# Reshaping a nanobody against an acyl-CoA thioesterase

The surface this nanobody covers on its target, an acyl-CoA thioesterase from Alphaproteobacteria, is made of beta strands and a stretch near the N-terminus. Arginines lie there alongside a glutamate and several nonpolar side chains. All structures and effects on binding described here come from computer prediction, not experiment.

Target sequence: MNAPLISQRPRAGCFSTPIFPAQANHYGTLFAGEALSLMSRAAVLAAAEHAAGDVVMAACSGITFKAPVRVGDVLHLSARVVRSGRASLTVHVEGCAGALGRQETSPVLDGLFQMVAVDADGRPRPISLKGSSHREVA

Starting nanobody: QVQLVESGGGLVRTGGSLRLSCAASGSTFRPWGMKWYRQAPGLQREWIATIFSSGSVDYASSVEGRFTGSRENEETVYLYLNNLEPEDTAVYYCEVGFFMSGYDYWGQGTQVTVSS

Predicted structure:
């Protein structure tokens, strides 16, 4: 039995996907709109888990396409809530990519997504953090 | 295996200062931003600061101007608590995520107690 204890919880919005020709232009480079769509999906998943319910995106900022992503690459996206208010969340999304079957990856995407927790009527609601694995479980 | 230790808490009088430390290691993935949050008995967990890989810091409005976060290196961050008030009494946790890891991690926390 090791001391001290460390707690952990799963984080939504972390996934990998190969890049297919349908997502790319004629030069084989991932469309910027498709990249943004994938980042937004990661952001929604992270925010919805954090808020334990529905969220909507209010804005995004600082979206950077650091390098081209090509057909045949695997894109790895990670999203993490980095700021949390009463009903609002900021989600940081980063992406890195590398050739399929290779360990080396390089940064390709970065951005911030402003999310709002909403009720069934689409109105802002307070965020509750209960029910997470926040409690110490060893 | 991830290791994460918060430290630097203690008992301090109103108006006093403390420096909290957080050290995280043991993942094959790089650390990806480190958050400070706190929880007082009977209350919900409160986010207080995020220290980005770049070194920039976002603060909750409740602590802005009084608390300062900084990054020593990829694995270690600090939170300087100044002008402490009794309402700042809580257990302070450091939460780390690792890029491409499916988990966020935090330790047992470090107690800060502010007396009148």

Residues are numbered sequentially along each chain, not by an antibody scheme, and belong to the nanobody unless assigned to the target. Each variant is built on the running best, initially the starting nanobody, and compared with it.

## 1. R30->L

With R30->L, computed binding goes down. R30, in CDR1, forms a salt bridge with target E94, which leucine cannot make. The model finds no reliable placement for the variant, so the lost charge pair is only a likely explanation.

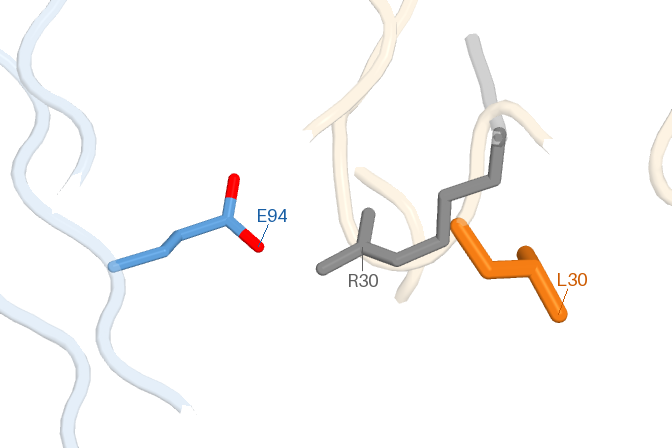
R30->L near target E94, with the old side chain gray, the new one orange and target residues blue. These views use one predicted model apiece and draw its polar contacts as dashes; some don't hold up in repeat predictions, and the text doesn't count them.

## 2. G97->E + G102->T

Predicted affinity is lower for G97->E + G102->T. In CDR3, G97 grazes target R11 and R80, while G102 shares a backbone hydrogen bond with target R11. Glutamate might seem suited to those arginines, but the variant's position is uncertain. Either larger residue could crowd the loop or restrict its shape.

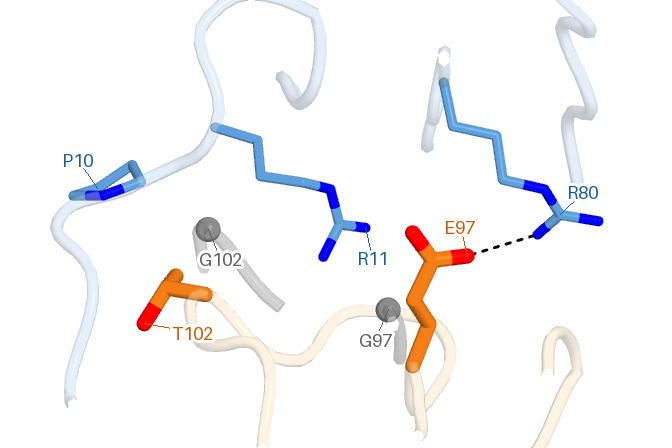
G97->E + G102->T beside target P10, R11 and R80.

## 3. G33->R

G33->R makes the nanobody less likely to bind, by the model. The backbone of G33, in CDR1, hydrogen-bonds to target R80. No dependable complex emerges with arginine, whose long, positive side chain may be unwelcome so near another arginine.

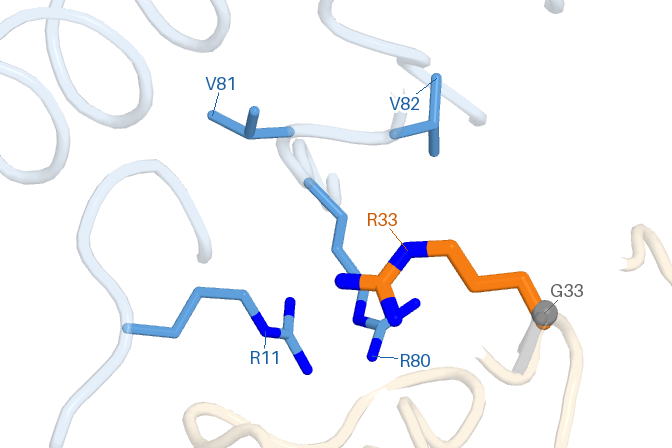
G33->R, overlaid on the earlier pose, with target R11, R80, V81 and V82.

## 4. E95->Y

E95->Y sends computed binding sharply down. E95, at the base of CDR3, forms salt bridges with target R9 and R80. Tyrosine removes the charge and adds a ring, and the model cannot settle on a binding arrangement. These arginines appear to need an acidic partner.

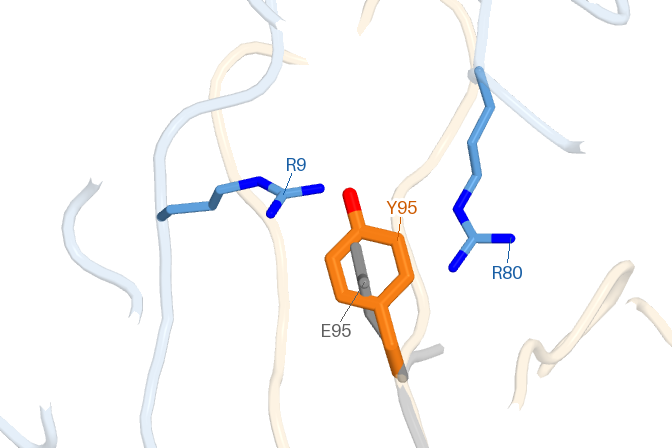
E95->Y, overlaid on the earlier pose, with target R9 and R80.

## 5. F98->V + Y103->R

For F98->V + Y103->R, predicted affinity is much lower. In CDR3, the F98 backbone hydrogen-bonds to target R11, and Y103 lies along target Q8, R9 and P10. The variant has no trustworthy pose. Losing the rings or adding positive charge near target R9 could each be responsible.

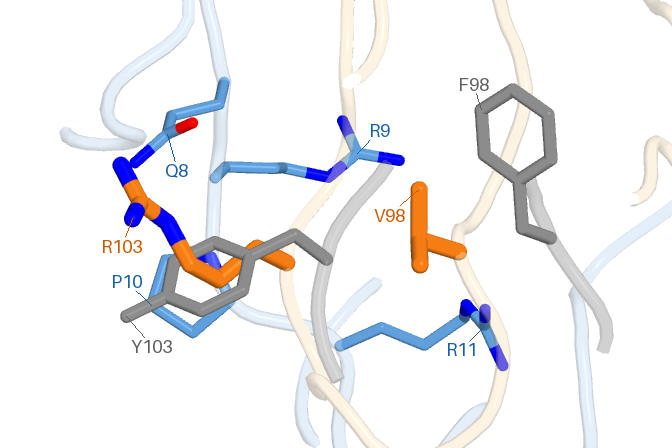
F98->V + Y103->R, overlaid on the earlier pose, with target Q8, R9, P10 and R11.

## 6. G33->S + D58->W

Computed binding goes up with G33->S + D58->W. Serine keeps the backbone hydrogen bond to target R80 and adds a side-chain one. In CDR2, D58 only brushes target R83, whereas tryptophan covers target V82, R83, T90 and L112, plausibly burying nonpolar surface.

The nanobody also shifts, gaining backbone bonds to target L5 and S7, losing contact with target H134 and moving K35 away from the like-charged target R9. Neither replacement can take sole credit, and both enter the running best.

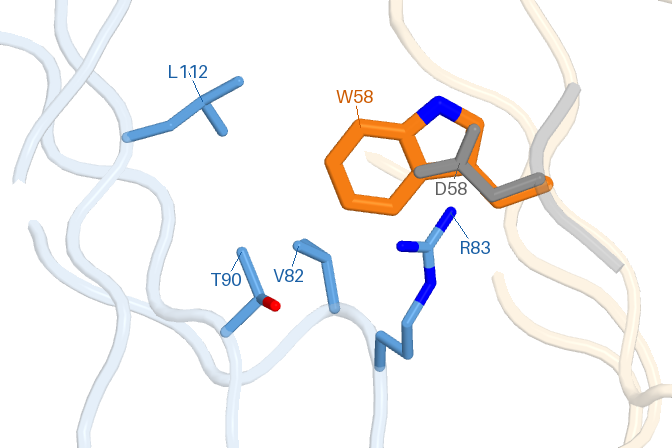
D58->W with target V82, R83, T90 and L112.

## 7. G102->S

By the model, G102->S is far more likely to bind. Serine retains the backbone hydrogen bond with target R11, and the contact changes occur elsewhere. S101 gains a backbone bond to target R11, E95 pairs with target R9 again, and Y103 moves from target I6 to Q8. The recently gained backbone bonds to target L5 and S7 disappear.

Serine may steady the loop while remaining small enough to fit, though its own contacts do not explain the gain. S102 is carried forward.

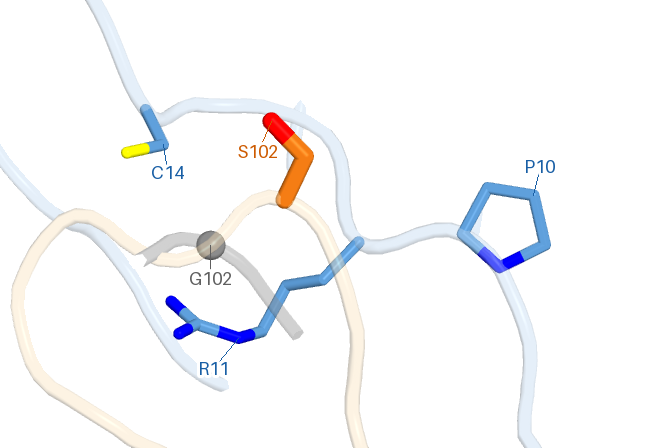
G102->S near target P10, R11 and C14.

## 8. S33->A + Y105->T

Predicted affinity is far lower after S33->A + Y105->T. Alanine lacks the hydroxyl that bonds to target R80, and threonine has less reach than Y105, which rests against target I6 and Q8 at the end of CDR3. The modelled complex is too uncertain to show which loss matters.

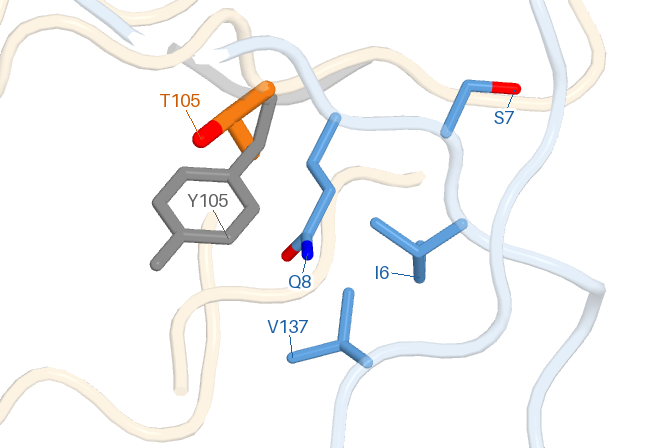
Y105->T, overlaid on the earlier pose, with target I6, S7, Q8 and V137.

## 9. W32->I + W58->D

W32->I + W58->D brings computed binding down steeply. W32, in CDR1, spans target R11, S78, A79, R80, H92 and E94, and hydrogen-bonds to the last of these. Isoleucine reaches only target R80. D58 forms a salt bridge with target R83 but gives up target V82, T90 and L112. The new charge pair apparently cannot offset the coverage lost at both sites.

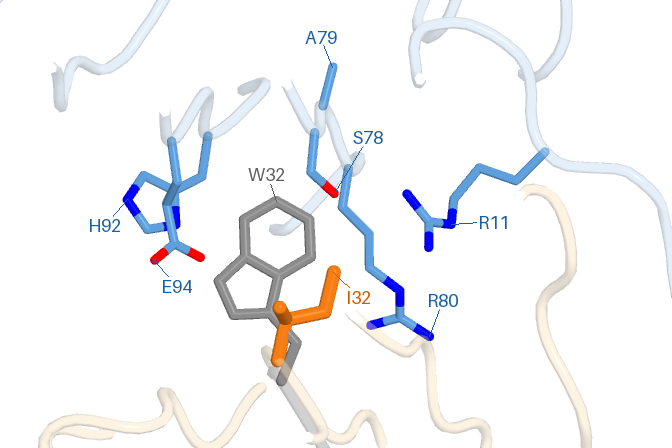
W32->I with target R11, S78, A79, R80, H92 and E94.

## 10. S33->G + M100->F

The model rates S33->G + M100->F less likely to bind. Glycine loses the hydrogen bonds to target R80. In CDR3, phenylalanine still touches target H76 but lacks the backbone bond M100 makes to target S78. The salt bridge from E95 to target R80 also goes, as does the contact of F52 with target H92. A looser hold on target R80 may contribute, but the replacements cannot be separated.

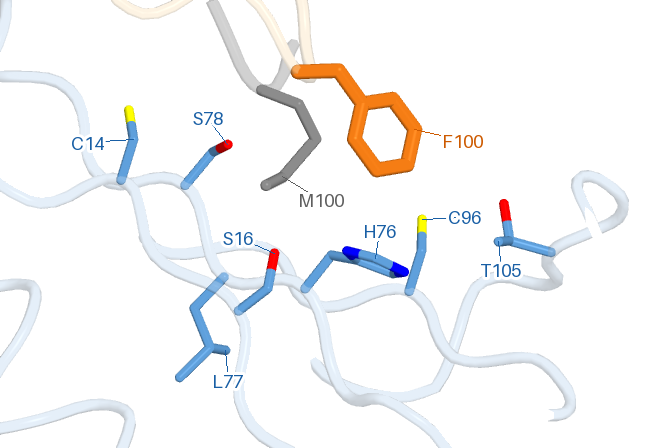
M100->F among target residues including C14, H76, S78 and C96.

## 11. T50->Q + F52->L

With T50->Q + F52->L, predicted affinity is much lower. Both sit in CDR2 against target V82: T50 hydrogen-bonds to its backbone, and F52 also meets target H92. The variant cannot be placed with confidence. Glutamine may be too long for that bond, or leucine a poor substitute for a flat ring.

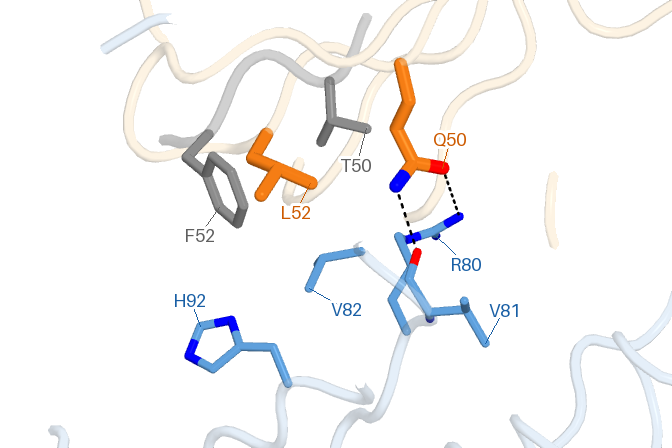
T50->Q + F52->L with target R80, V81, V82 and H92.

## 12. Y105->F

Y105->F leaves computed binding about the same. Phenylalanine lies against target I6 and Q8 as tyrosine does, suggesting that the hydroxyl adds little. Elsewhere, F99 gains contact with target G95 and D104 stops leaning on target R80. The running best keeps Y105.

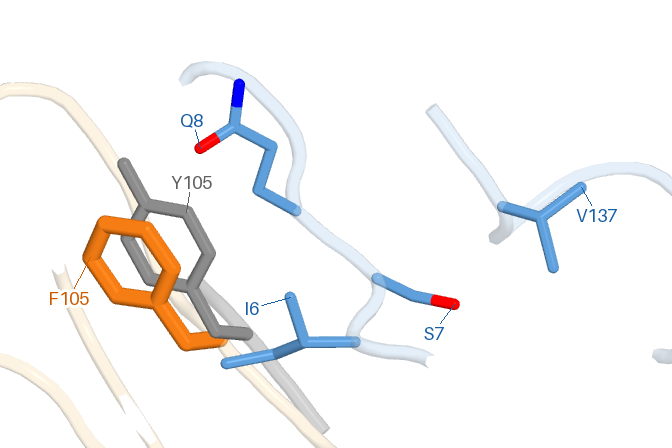
Y105->F beside target I6, S7, Q8 and V137.

## 13. S33->Y + Y103->L

S33->Y + Y103->L is much less likely to bind, according to the model, which offers no convincing pose. Tyrosine may be too bulky where serine bonds to target R80, while leucine removes the ring lying along target Q8, R9 and P10. Both ideas fit earlier variants, but neither is tested alone here.

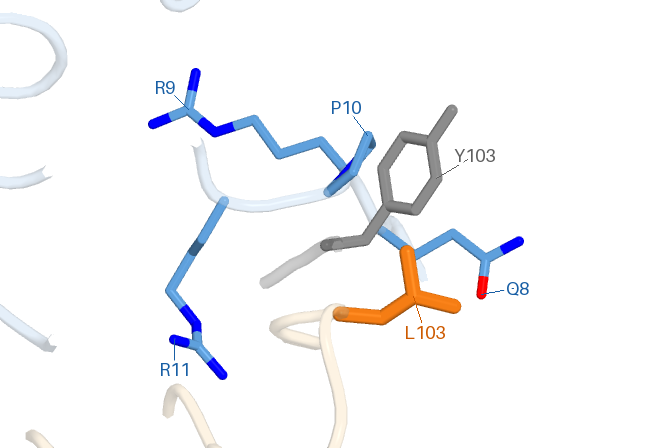
Y103->L with target Q8, R9, P10 and R11.

## 14. K35->A + E95->D

Predicted affinity is higher with K35->A + E95->D. K35, in CDR1, hydrogen-bonds to the backbone of target V81 but holds a positive charge close to target R9 and R80. Alanine gives up both features and only skims target R80. The shorter D95 keeps the salt bridges to both arginines and the backbone bond to target R80.

D104 also gains a salt bridge with target R9, and framework Y37 meets target L129. Relief of repulsion is a plausible cause, although aspartate may contribute too. Both replacements join the running best.

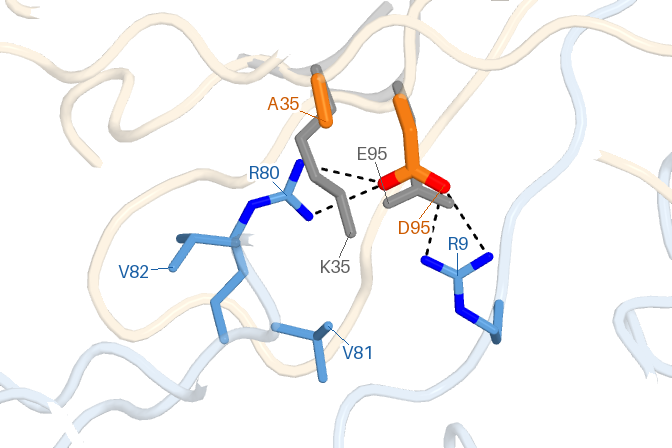
K35->A + E95->D with target R9, R80, V81 and V82.

## 15. R30->W + D95->K

Computed binding goes far down with R30->W + D95->K. Tryptophan cannot form the salt bridge to target E94, and lysine reverses the charge facing target R9 and R80. No reliable pose results, consistent with the earlier single replacements that removed either charge.

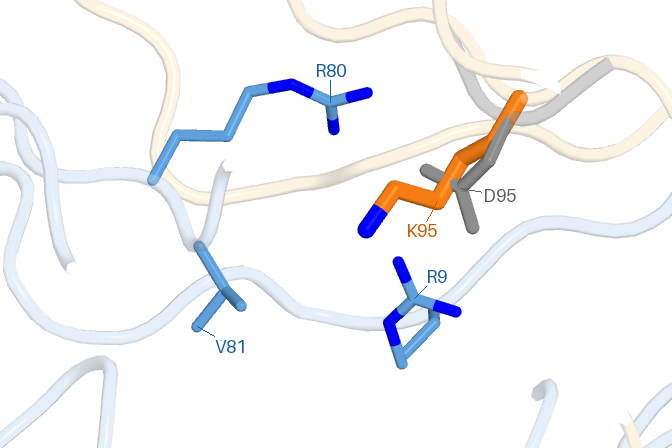
D95->K, overlaid on the earlier pose, with target R9, R80 and V81.

## 16. S101->V + S102->W

For S101->V + S102->W, predicted affinity is far lower. Both CDR3 serines bond to target R11 through their backbones. Branched valine or bulky tryptophan could distort this part of the loop, though the modelled placement is too doubtful to confirm it.

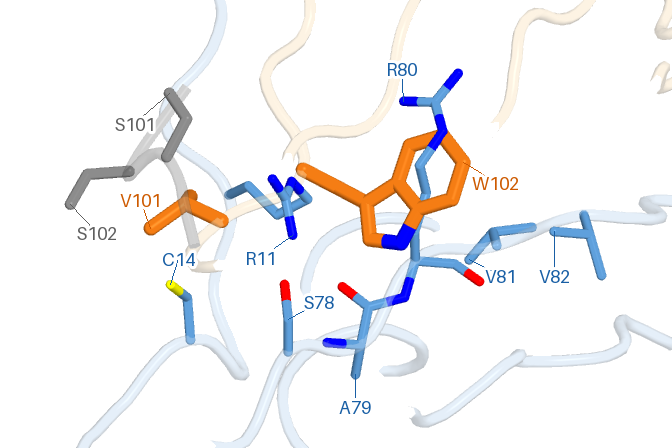
S101->V + S102->W, overlaid on the earlier pose, with target residues including R11, C14, S78 and R80.

## What this target wants from a binder

The best design overall is variant 14, carrying G33->S + K35->A + D58->W + E95->D + G102->S. Its predicted affinity is far higher than the starting nanobody's, and its interface is modelled with confidence.

Final nanobody: QVQLVESGGGLVRTGGSLRLSCAASGSTFRPWSMAWYRQAPGLQREWIATIFSSGSVWYASSVEGRFTGSRENEETVYLYLNNLEPEDTAVYYCDVGFFMSSYDYWGQGTQVTVSS

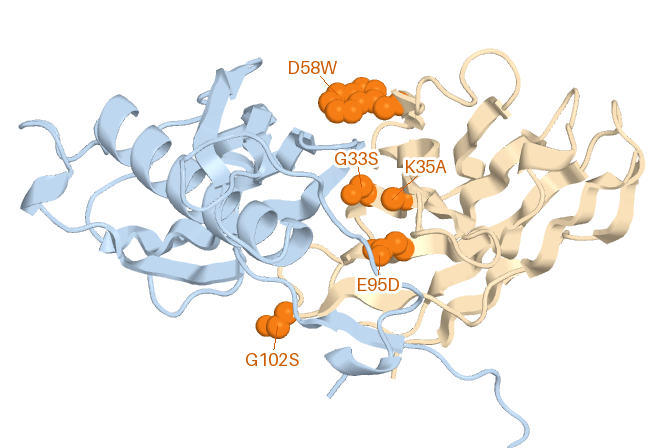
The final complex, with the target pale blue, the nanobody pale orange and side chains that differ from the start as orange spheres.

The predictions favor complementary charges: an acid at position 95 facing target R9 and R80, supported by D104, and R30 facing target E94. They favor serine at 102, the only replacement to raise computed binding on its own, and a small hydrogen-bonding serine at 33.

Broad aromatic side chains appear to supply much of the coverage, with W32 across the target's strands, F52 and W58 around target V82, and Y103 along target Q8 to P10. T50 and M100 add hydrogen bonds, and position 105 accepts tyrosine or phenylalanine. Most of these preferences rest on paired replacements, so individual contributions remain uncertain.

The predictions argue against adding positive charge near target R9 and R80, placing bulky residues at 33 or 102, and trading interface rings for smaller side chains.